Engineer: The target is the eukaryotic H/ACA ribonucleoprotein complex subunit 2: MEVDTEPAAVERALLTSPLAHPLAEDKLTKKALKVVKKAAKKRHVKRGVREVVKALRKGEKGVVIIAGDISPMDVISHLPVLCEDHSVPYCFVPSKEDLGAAGRTKRPTSCVMIVPGGGQRKSEDTSDYQEGYDECRKAMAKLNAAMTV

The starting design is a minibinder: SDEGLSEEEKRRRRRRELAKTLYDLVEKGDYEGIREKVKEYYKRINERYLKYVKENYSKEVYEALKKKFEAQ

The two are predicted to dock like this:
Amino acid sequence: MEVDTEPAAVERALLTSPLAHPLAEDKLTKKALKVVKKAAKKRHVKRGVREVVKALRKGEKGVVIIAGDISPMDVISHLPVLCEDHSVPYCFVPSKEDLGAAGRTKRPTSCVMIVPGGGQRKSEDTSDYQEGYDECRKAMAKLNAAMTV
Amino acid sequence: SDEGLSEEEKRRRRRRELAKTLYDLVEKGDYEGIREKVKEYYKRINERYLKYVKENYSKEVYEALKKKFEAQ
Repeated sequence: MEVDTEPAAVERALLTSPLAHPLAEDKLTKKALKVVKKAAKKRHVKRGVREVVKALRKGEKGVVIIAGDISPMDVISHLPVLCEDHSVPYCFVPSKEDLGAAGRTKRPTSCVMIVPGGGQRKSEDTSDYQEGYDECRKAMAKLNAAMTV
Repeated sequence: SDEGLSEEEKRRRRRRELAKTLYDLVEKGDYEGIREKVKEYYKRINERYLKYVKENYSKEVYEALKKKFEAQ
């Protein structure tokens, strides 16, 4: 049984980068990675900083998942600001390897953006992941609202 | 200036101005510039996150994180 306990939360807070806020708790992490995997199967994701920034600049909607163990953090440090500017919910997950695997790549991945339906111009079927996506989006938005600056 | 603006509007304005600059720096690959431009943002984020942790986690987690941020 995978339950986020006080000792595990302390360890994760101490081991992640100071810039990796908000870090998703274990339940949200697992759910988010599952949604990424399903969306990636339909190619409804953008992978990597360049693609994610491009999608944000174009006004795409979705959620962004960022790896909290990226070094140097300069590579992703702008993403929270850009997501907030576009009202796109985001969170950090602990492992770039897990994020890469969920995104259907063999390489560690710094960030992924889920763009439901493949983007504003496509409107492809999302039924395989829509419910999980909505749950993650709402949870991330609550965390983001608590962290506004 | 920010005089007369709500706290939310001040945040939105700061964020928009910062985002505009960051888009240009990212396009250039100027990561040192990005680091400089996000310093104040992350100072505020860390302060806000400590408050969130204090309200939502145990005292042990809060004290450990506070120590970590003060060591930076």

Analyst: Every structure and binding outcome here is a computed prediction, not a laboratory measurement.

Engineer: Is the Y23W+Y42F+S58N mutant better, worse or the same as the starting design?

Analyst: Far worse, as predicted, with no reliable pose. The binder's Tyr23 originally hydrogen-bonds to the target's His86, and its Tyr42 to the backbone of target Ser77, while its loop residue Ser58 has no stable contact. Both tyrosine hydroxyls disappear, which may matter, but no single mutation can be blamed.

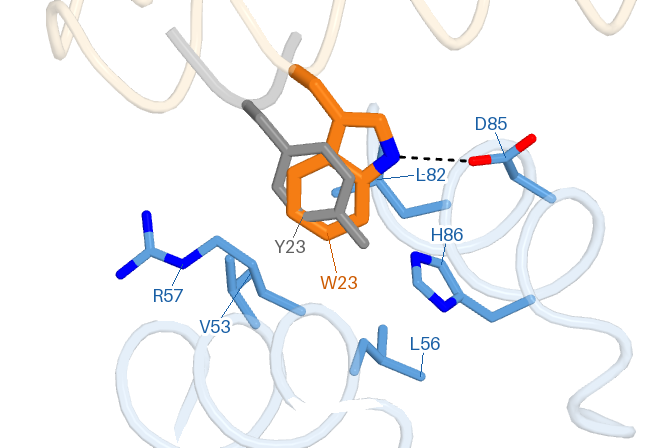
Y23W near target Val53, Arg57, Leu82 and His86, with the old side chain gray, the new one orange and target residues blue. Here and below, any dashes link polar atoms that lie close in one sampled model; only those that persist from model to model count as bonds in the text.

Engineer: What's the effect of Y31R+Y41I+Y49I on binding?

Analyst: Strongly negative in the prediction, and the placement is again uncertain. These tyrosines of the binder's second helix normally cover separate target patches: Tyr31 at Asp74 and Val75, Tyr41 at Val81, Glu84 and Val149, and Tyr49 at His21 and Met147. Together the replacements probably remove too much aromatic surface.

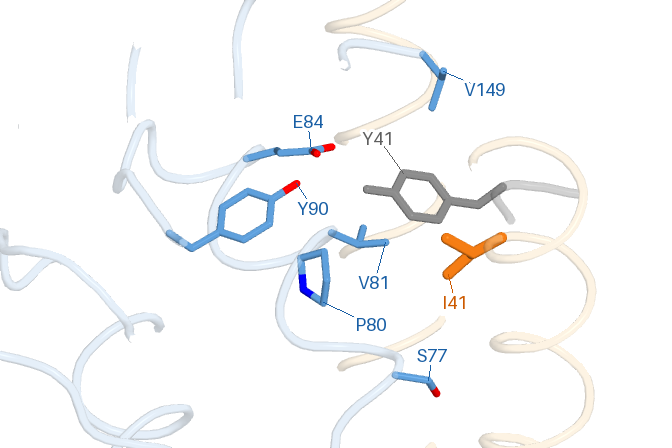
Y41I, laid onto the earlier pose, near target Val81, Glu84 and Val149.

Engineer: Does Y23Q+R44W+L65Y sacrifice binding strength?

Analyst: Yes, a great deal of predicted strength, and no dependable pose emerges. The binder gives up the Tyr23 ring, which lies against target Val53, Arg57 and Leu82. It also gains bulky rings where Arg44 meets target Val149 and Leu65 grazes target Ala13. Either lost packing or crowding could be responsible.

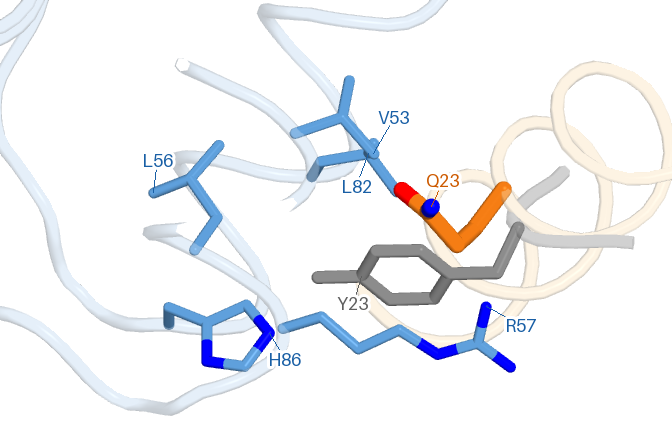
Y23Q, laid onto the earlier pose, near target Val53, Arg57, Leu82 and His86.

Engineer: Is binding lost with R11Q?

Analyst: Yes, predicted binding declines sharply. Arg11, in the binder's first helix, rests on the target's terminal Thr148 and Val149, whereas glutamine only brushes Val149. Binder Arg48 also loses its hold on target Ala146 and Met147. The target's tail may be less well secured, though these contacts hardly explain so large a drop.

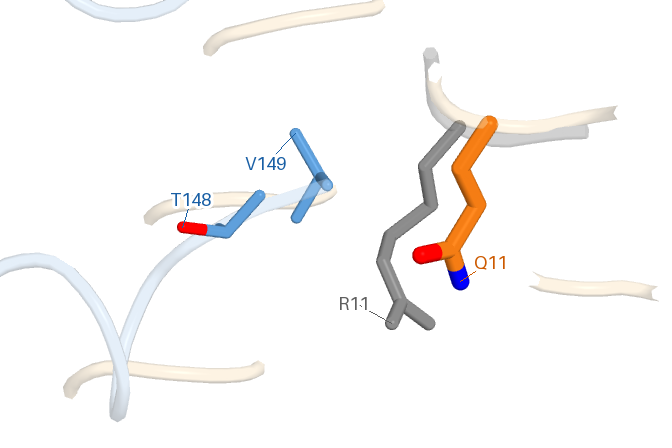
R11Q beside target Thr148 and Val149.

Engineer: Is the I45K mutant a stronger binder?

Analyst: Yes, it is predicted to be stronger, and becomes the running best. Ile45, in the binder's second helix, packs only on target Val149. Lysine lies along the target's His21, forms a salt bridge with Glu84 and hydrogen-bonds to Tyr90. A long chain with a positive tip seems to reach polar partners that isoleucine cannot use.

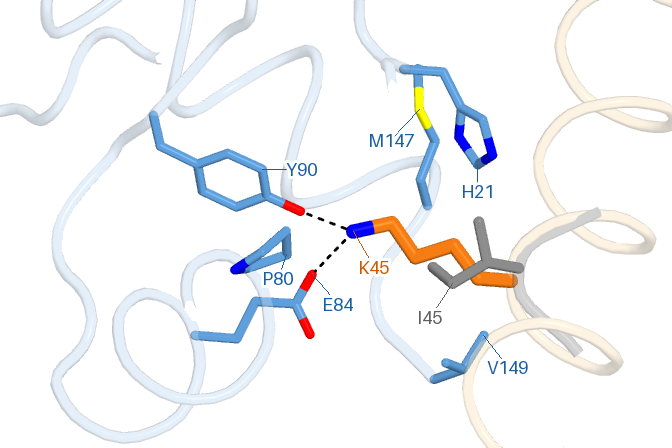
I45K among target His21, Glu84, Tyr90 and Val149.

Engineer: With Lys45 in place, is R11F+Y41G+Y42Q better, worse or the same?

Analyst: Far worse by prediction, and the binder docks differently. Its Phe11 touches target Ala145 and Val149, but Gly41 has no side chain to cover target Pro80, Val81 and Glu84, and instead makes a backbone hydrogen bond to target Thr148. Binder Gln42 finds no lasting partner. Losing neighboring rings plausibly unseats the helix.

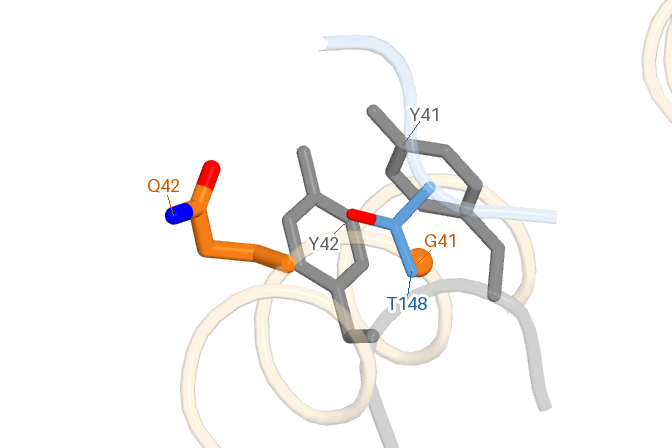
Y41G+Y42Q near target Thr148, with the old binder laid onto the new pose.

Engineer: What does Y42H do to binding?

Analyst: The predicted effect is neutral, so the running best keeps Tyr42. Histidine preserves the packing on target Leu19 and the hydrogen bond to the backbone of target Ser77. A smaller ring that can donate a hydrogen bond appears to do much the same job.

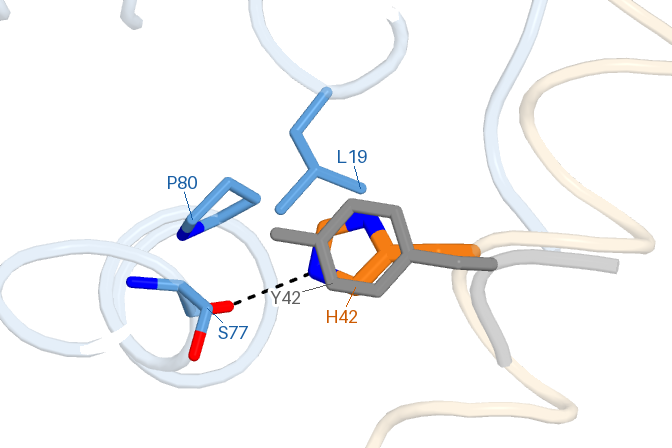
Y42H beside target Leu19, Ser77 and Pro80.

Engineer: Does A19S+K68I+F69Y cost any strength?

Analyst: No, predicted strength improves, and this becomes the running best, with Lys45 retained. Binder Ser19 adds a hydrogen bond to target Asp85, which alanine merely touches. In the third helix, Ile68 trades lysine's hydrogen bonds to the backbone of target Leu14 and Thr16 for nonpolar packing on target Leu15 and Pro18. Binder Tyr69 keeps phenylalanine's contact with Pro18 and also hydrogen-bonds to its backbone. Any of these could contribute.

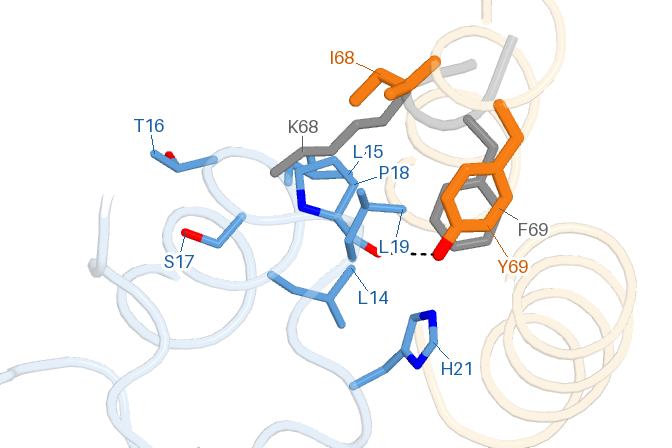
K68I+F69Y beside target Leu14, Leu15, Thr16 and Pro18.

Engineer: Is binding lost with R11W+R35A+V38I?

Analyst: Yes, modelled binding declines. Binder Trp11 keeps target Val149 but not Thr148, and Ala35 cannot form arginine's salt bridge with target Asp74. Binder Ile38 sits more snugly than valine against target Ser77, apparently without making up for the other changes.

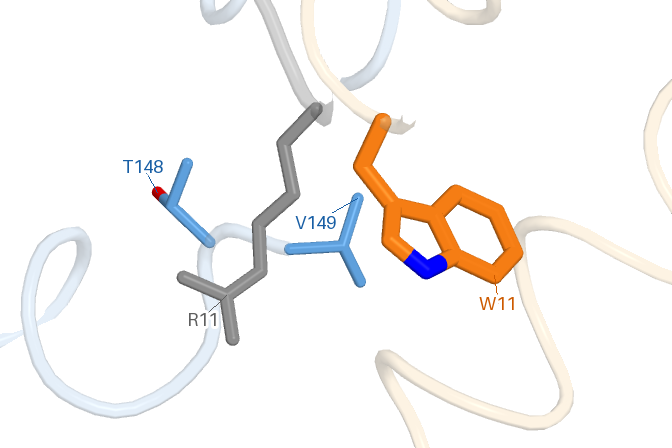
R11W beside target Thr148 and Val149.

Engineer: Does R35K+R44E+K45R make a stronger binder?

Analyst: No, it is predicted to be weaker. Binder Arg45 retains lysine's links to target Glu84 and Tyr90, but loses Val149 and shifts a hydrogen bond from the backbone of Met147 to that of His21. Binder Lys35 touches target Asp74 without a salt bridge. Binder Glu44 still meets target Val149, bringing negative charge near the chain's end. Conserving the charges at 35 and 45 does not preserve every contact.

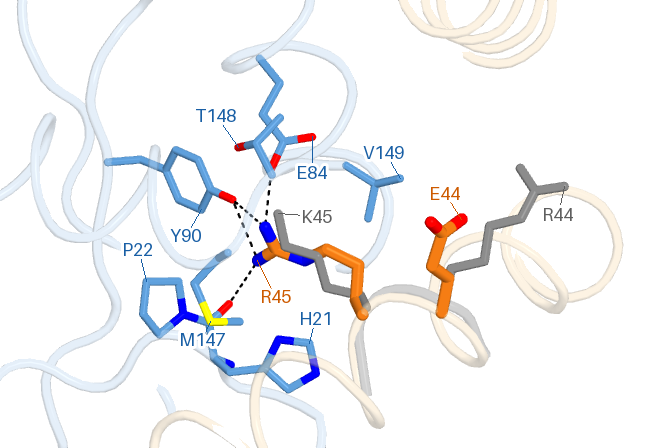
K45R+R44E near target His21, Glu84, Tyr90, Met147 and Val149.

Engineer: Is Y42Q alone better, worse or the same as the running best?

Analyst: Worse, the prediction says. Binder Tyr42 packs against target Leu19, His21 and Ser77, while glutamine settles on none of them. Since histidine is tolerated here, hydrogen-bonding ability alone seems insufficient, and a rigid ring probably helps.

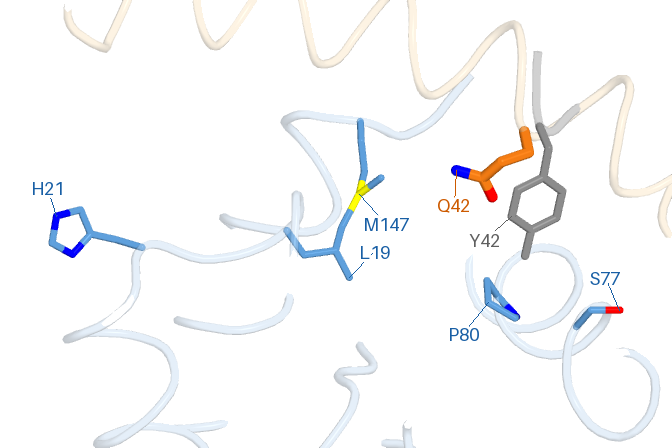
Y42Q near target Leu19, His21 and Ser77.

Engineer: How does L18F+Y23F+Y42M affect binding?

Analyst: Very negatively, as modelled. Binder Phe18 still meets target Val81. Binder Phe23 stays in tyrosine's patch but cannot hydrogen-bond to target His86 or the Arg57 backbone, and binder Met42 only skims target Leu19 and Ser77, with no hydrogen bond. Nonpolar bulk seems a poor substitute for these polar anchors, though the mutations are not separated.

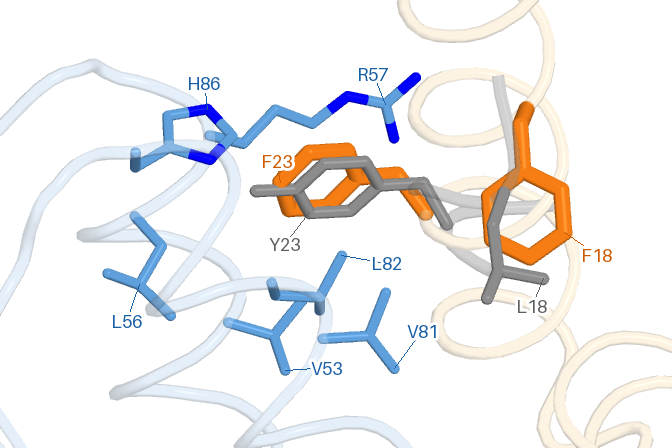
L18F+Y23F near target Val53, Arg57, Val81, Leu82 and His86.

Engineer: Does R14I+Y31N+Y49T sacrifice strength?

Analyst: Yes, predicted strength falls. Binder Tyr49 spans target Leu14, His21, Pro22 and Met147, whereas threonine reaches only His21. Binder Asn31 leaves target Asp74, and Ile14 drops arginine's faint contact with target Val149. Position 49 gives up the most packing, making it a plausible but unproven cause.

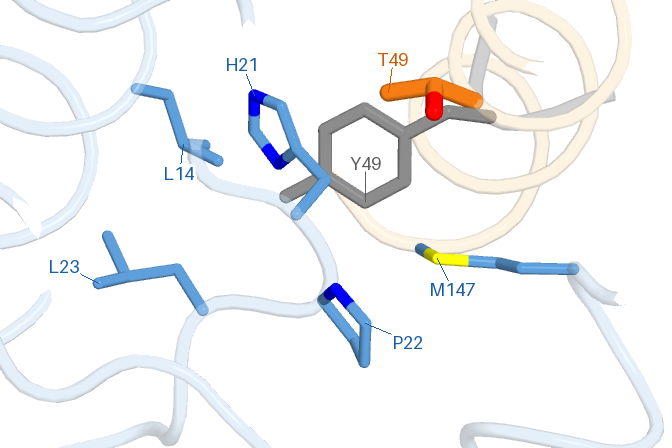
Y49T near target Leu14, His21, Pro22 and Met147.

Engineer: Is any binding lost with V38L?

Analyst: No, predicted binding is preserved, and the running best keeps Val38. Valine scarcely reaches target Ser77, while leucine packs on both Ser77 and His78. Meanwhile binder Tyr41 loses target Pro80, so the added contact may just be a trade.

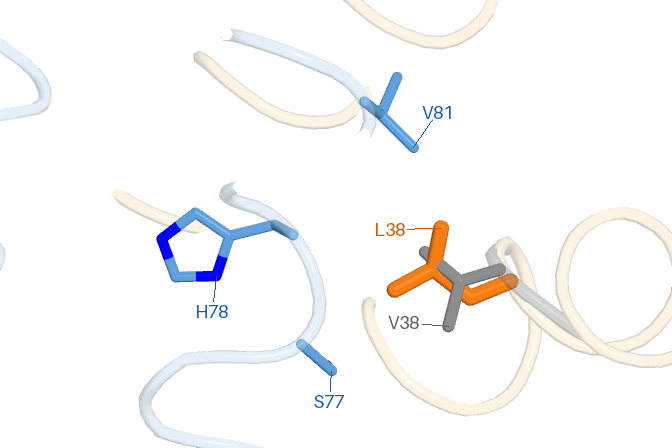
V38L beside target Ser77, His78 and Val81.

Engineer: Is the Y69N mutant stronger?

Analyst: No, it is expected to bind more weakly. Asparagine only grazes target Pro18 and His21, losing tyrosine's packing and backbone hydrogen bond at Pro18. Binder Tyr42, Lys45 and Asn46 also lose contact with target His21. The long aromatic side chain may help seat this whole region.

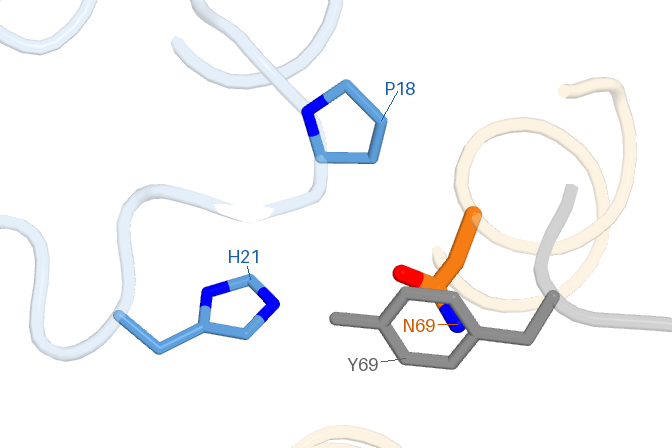
Y69N near target Pro18 and His21, with the old binder laid onto the new pose.

Engineer: Is Y31S better, worse or the same?

Analyst: About the same in the prediction, and it is not carried forward. Serine abandons tyrosine's contact with target Asp74, and the other contacts hold. This ring looks dispensable, which suggests that the earlier mutants altering binder Tyr31 suffer mainly from their other mutations.

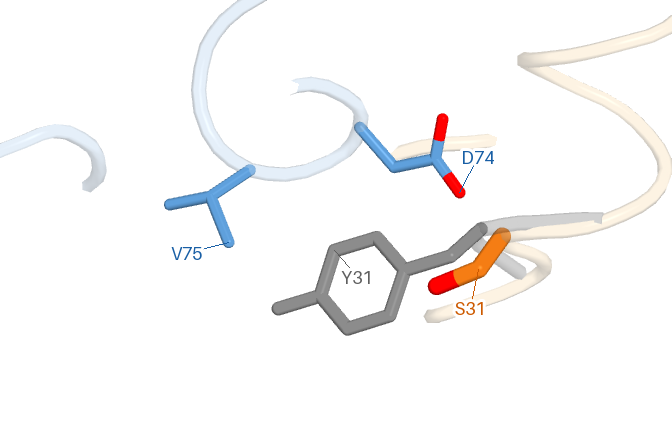
Y31S near target Asp74 and Val75.

Engineer: What's the effect of Y42L+V53T+Y69F?

Analyst: Negative, as computed. Binder Leu42 loses target Leu19 and His21, along with the hydrogen bond to Ser77. Binder Phe69 still covers target Pro18 but has no hydroxyl for its backbone, and binder Thr53 loses valine's slight touch on target Leu14. This fits a preference for hydrogen-bonding rings, without isolating either tyrosine.

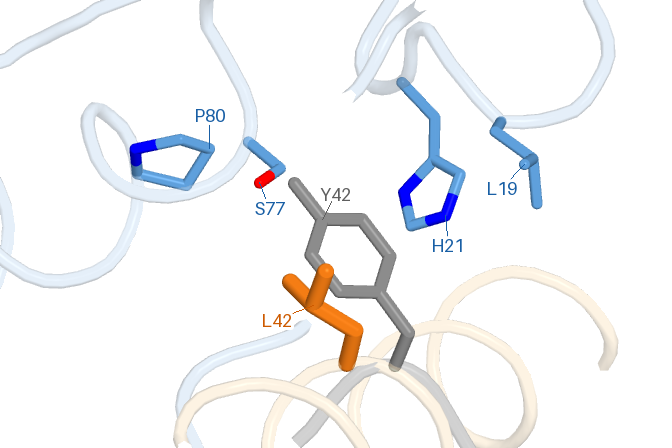
Y42L near target Leu19, His21 and Ser77.

Engineer: Does L18P give up binding strength?

Analyst: Yes, the predicted loss is large. Binder Leu18 packs on target Val81, and proline makes no lasting contact. Proline also lacks the backbone hydrogen a helix needs, so it probably distorts the first helix. That fits binder Arg11 and Arg15 losing target Val149 and Glu84, respectively.

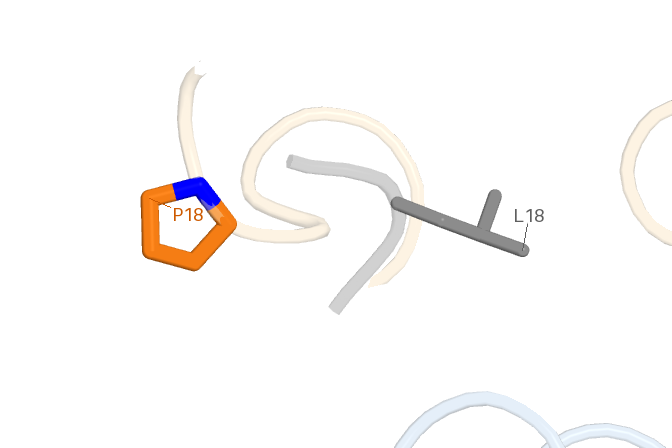
L18P, with the old binder laid onto the new pose and no target residue close enough to draw.

Engineer: Which design is best overall?

Analyst: The one carrying A19S+I45K+K68I+F69Y, predicted to bind far better than the start, with a confidently modelled interface: SDEGLSEEEKRRRRRRELSKTLYDLVEKGDYEGIREKVKEYYKRKNERYLKYVKENYSKEVYEALKKIYEAQ

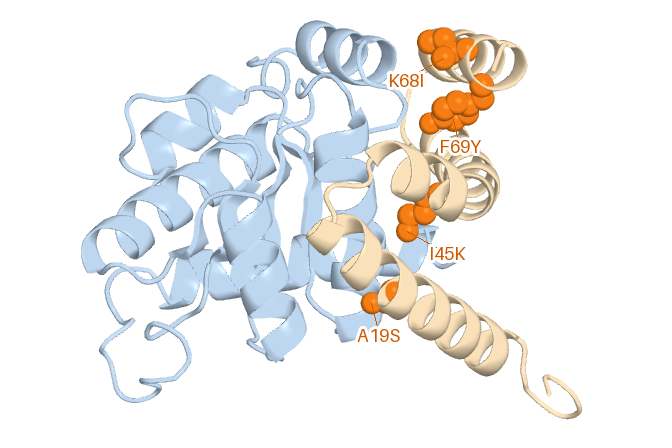
The final complex, with the target pale blue, the binder pale orange and side chains that differ from the start as orange spheres.

Engineer: So what does this target want from a binder?

Analyst: The predictions favor a long, positive side chain at binder position 45, with lysine reaching target Glu84 and Tyr90. They favor a hydrogen-bonding ring at 42, tyrosine or histidine, against target Leu19 and Ser77, and tyrosine at 69 against target Pro18. In the first helix, they support Arg11 by the target's tail and Leu18 on target Val81.

Other preferences rest on combined mutations. These are binder tyrosines at 23, 41 and 49, which pack broadly, Arg35 opposite target Asp74, a small polar Ser19 by target Asp85, and a nonpolar Ile68 on target Leu15 and Pro18. Binder positions 31 and 38 appear more forgiving.

The predictions argue against proline at binder position 18, glutamine at 11 or 42, asparagine at 69, and stripping several interface tyrosines of their rings or hydroxyls at once.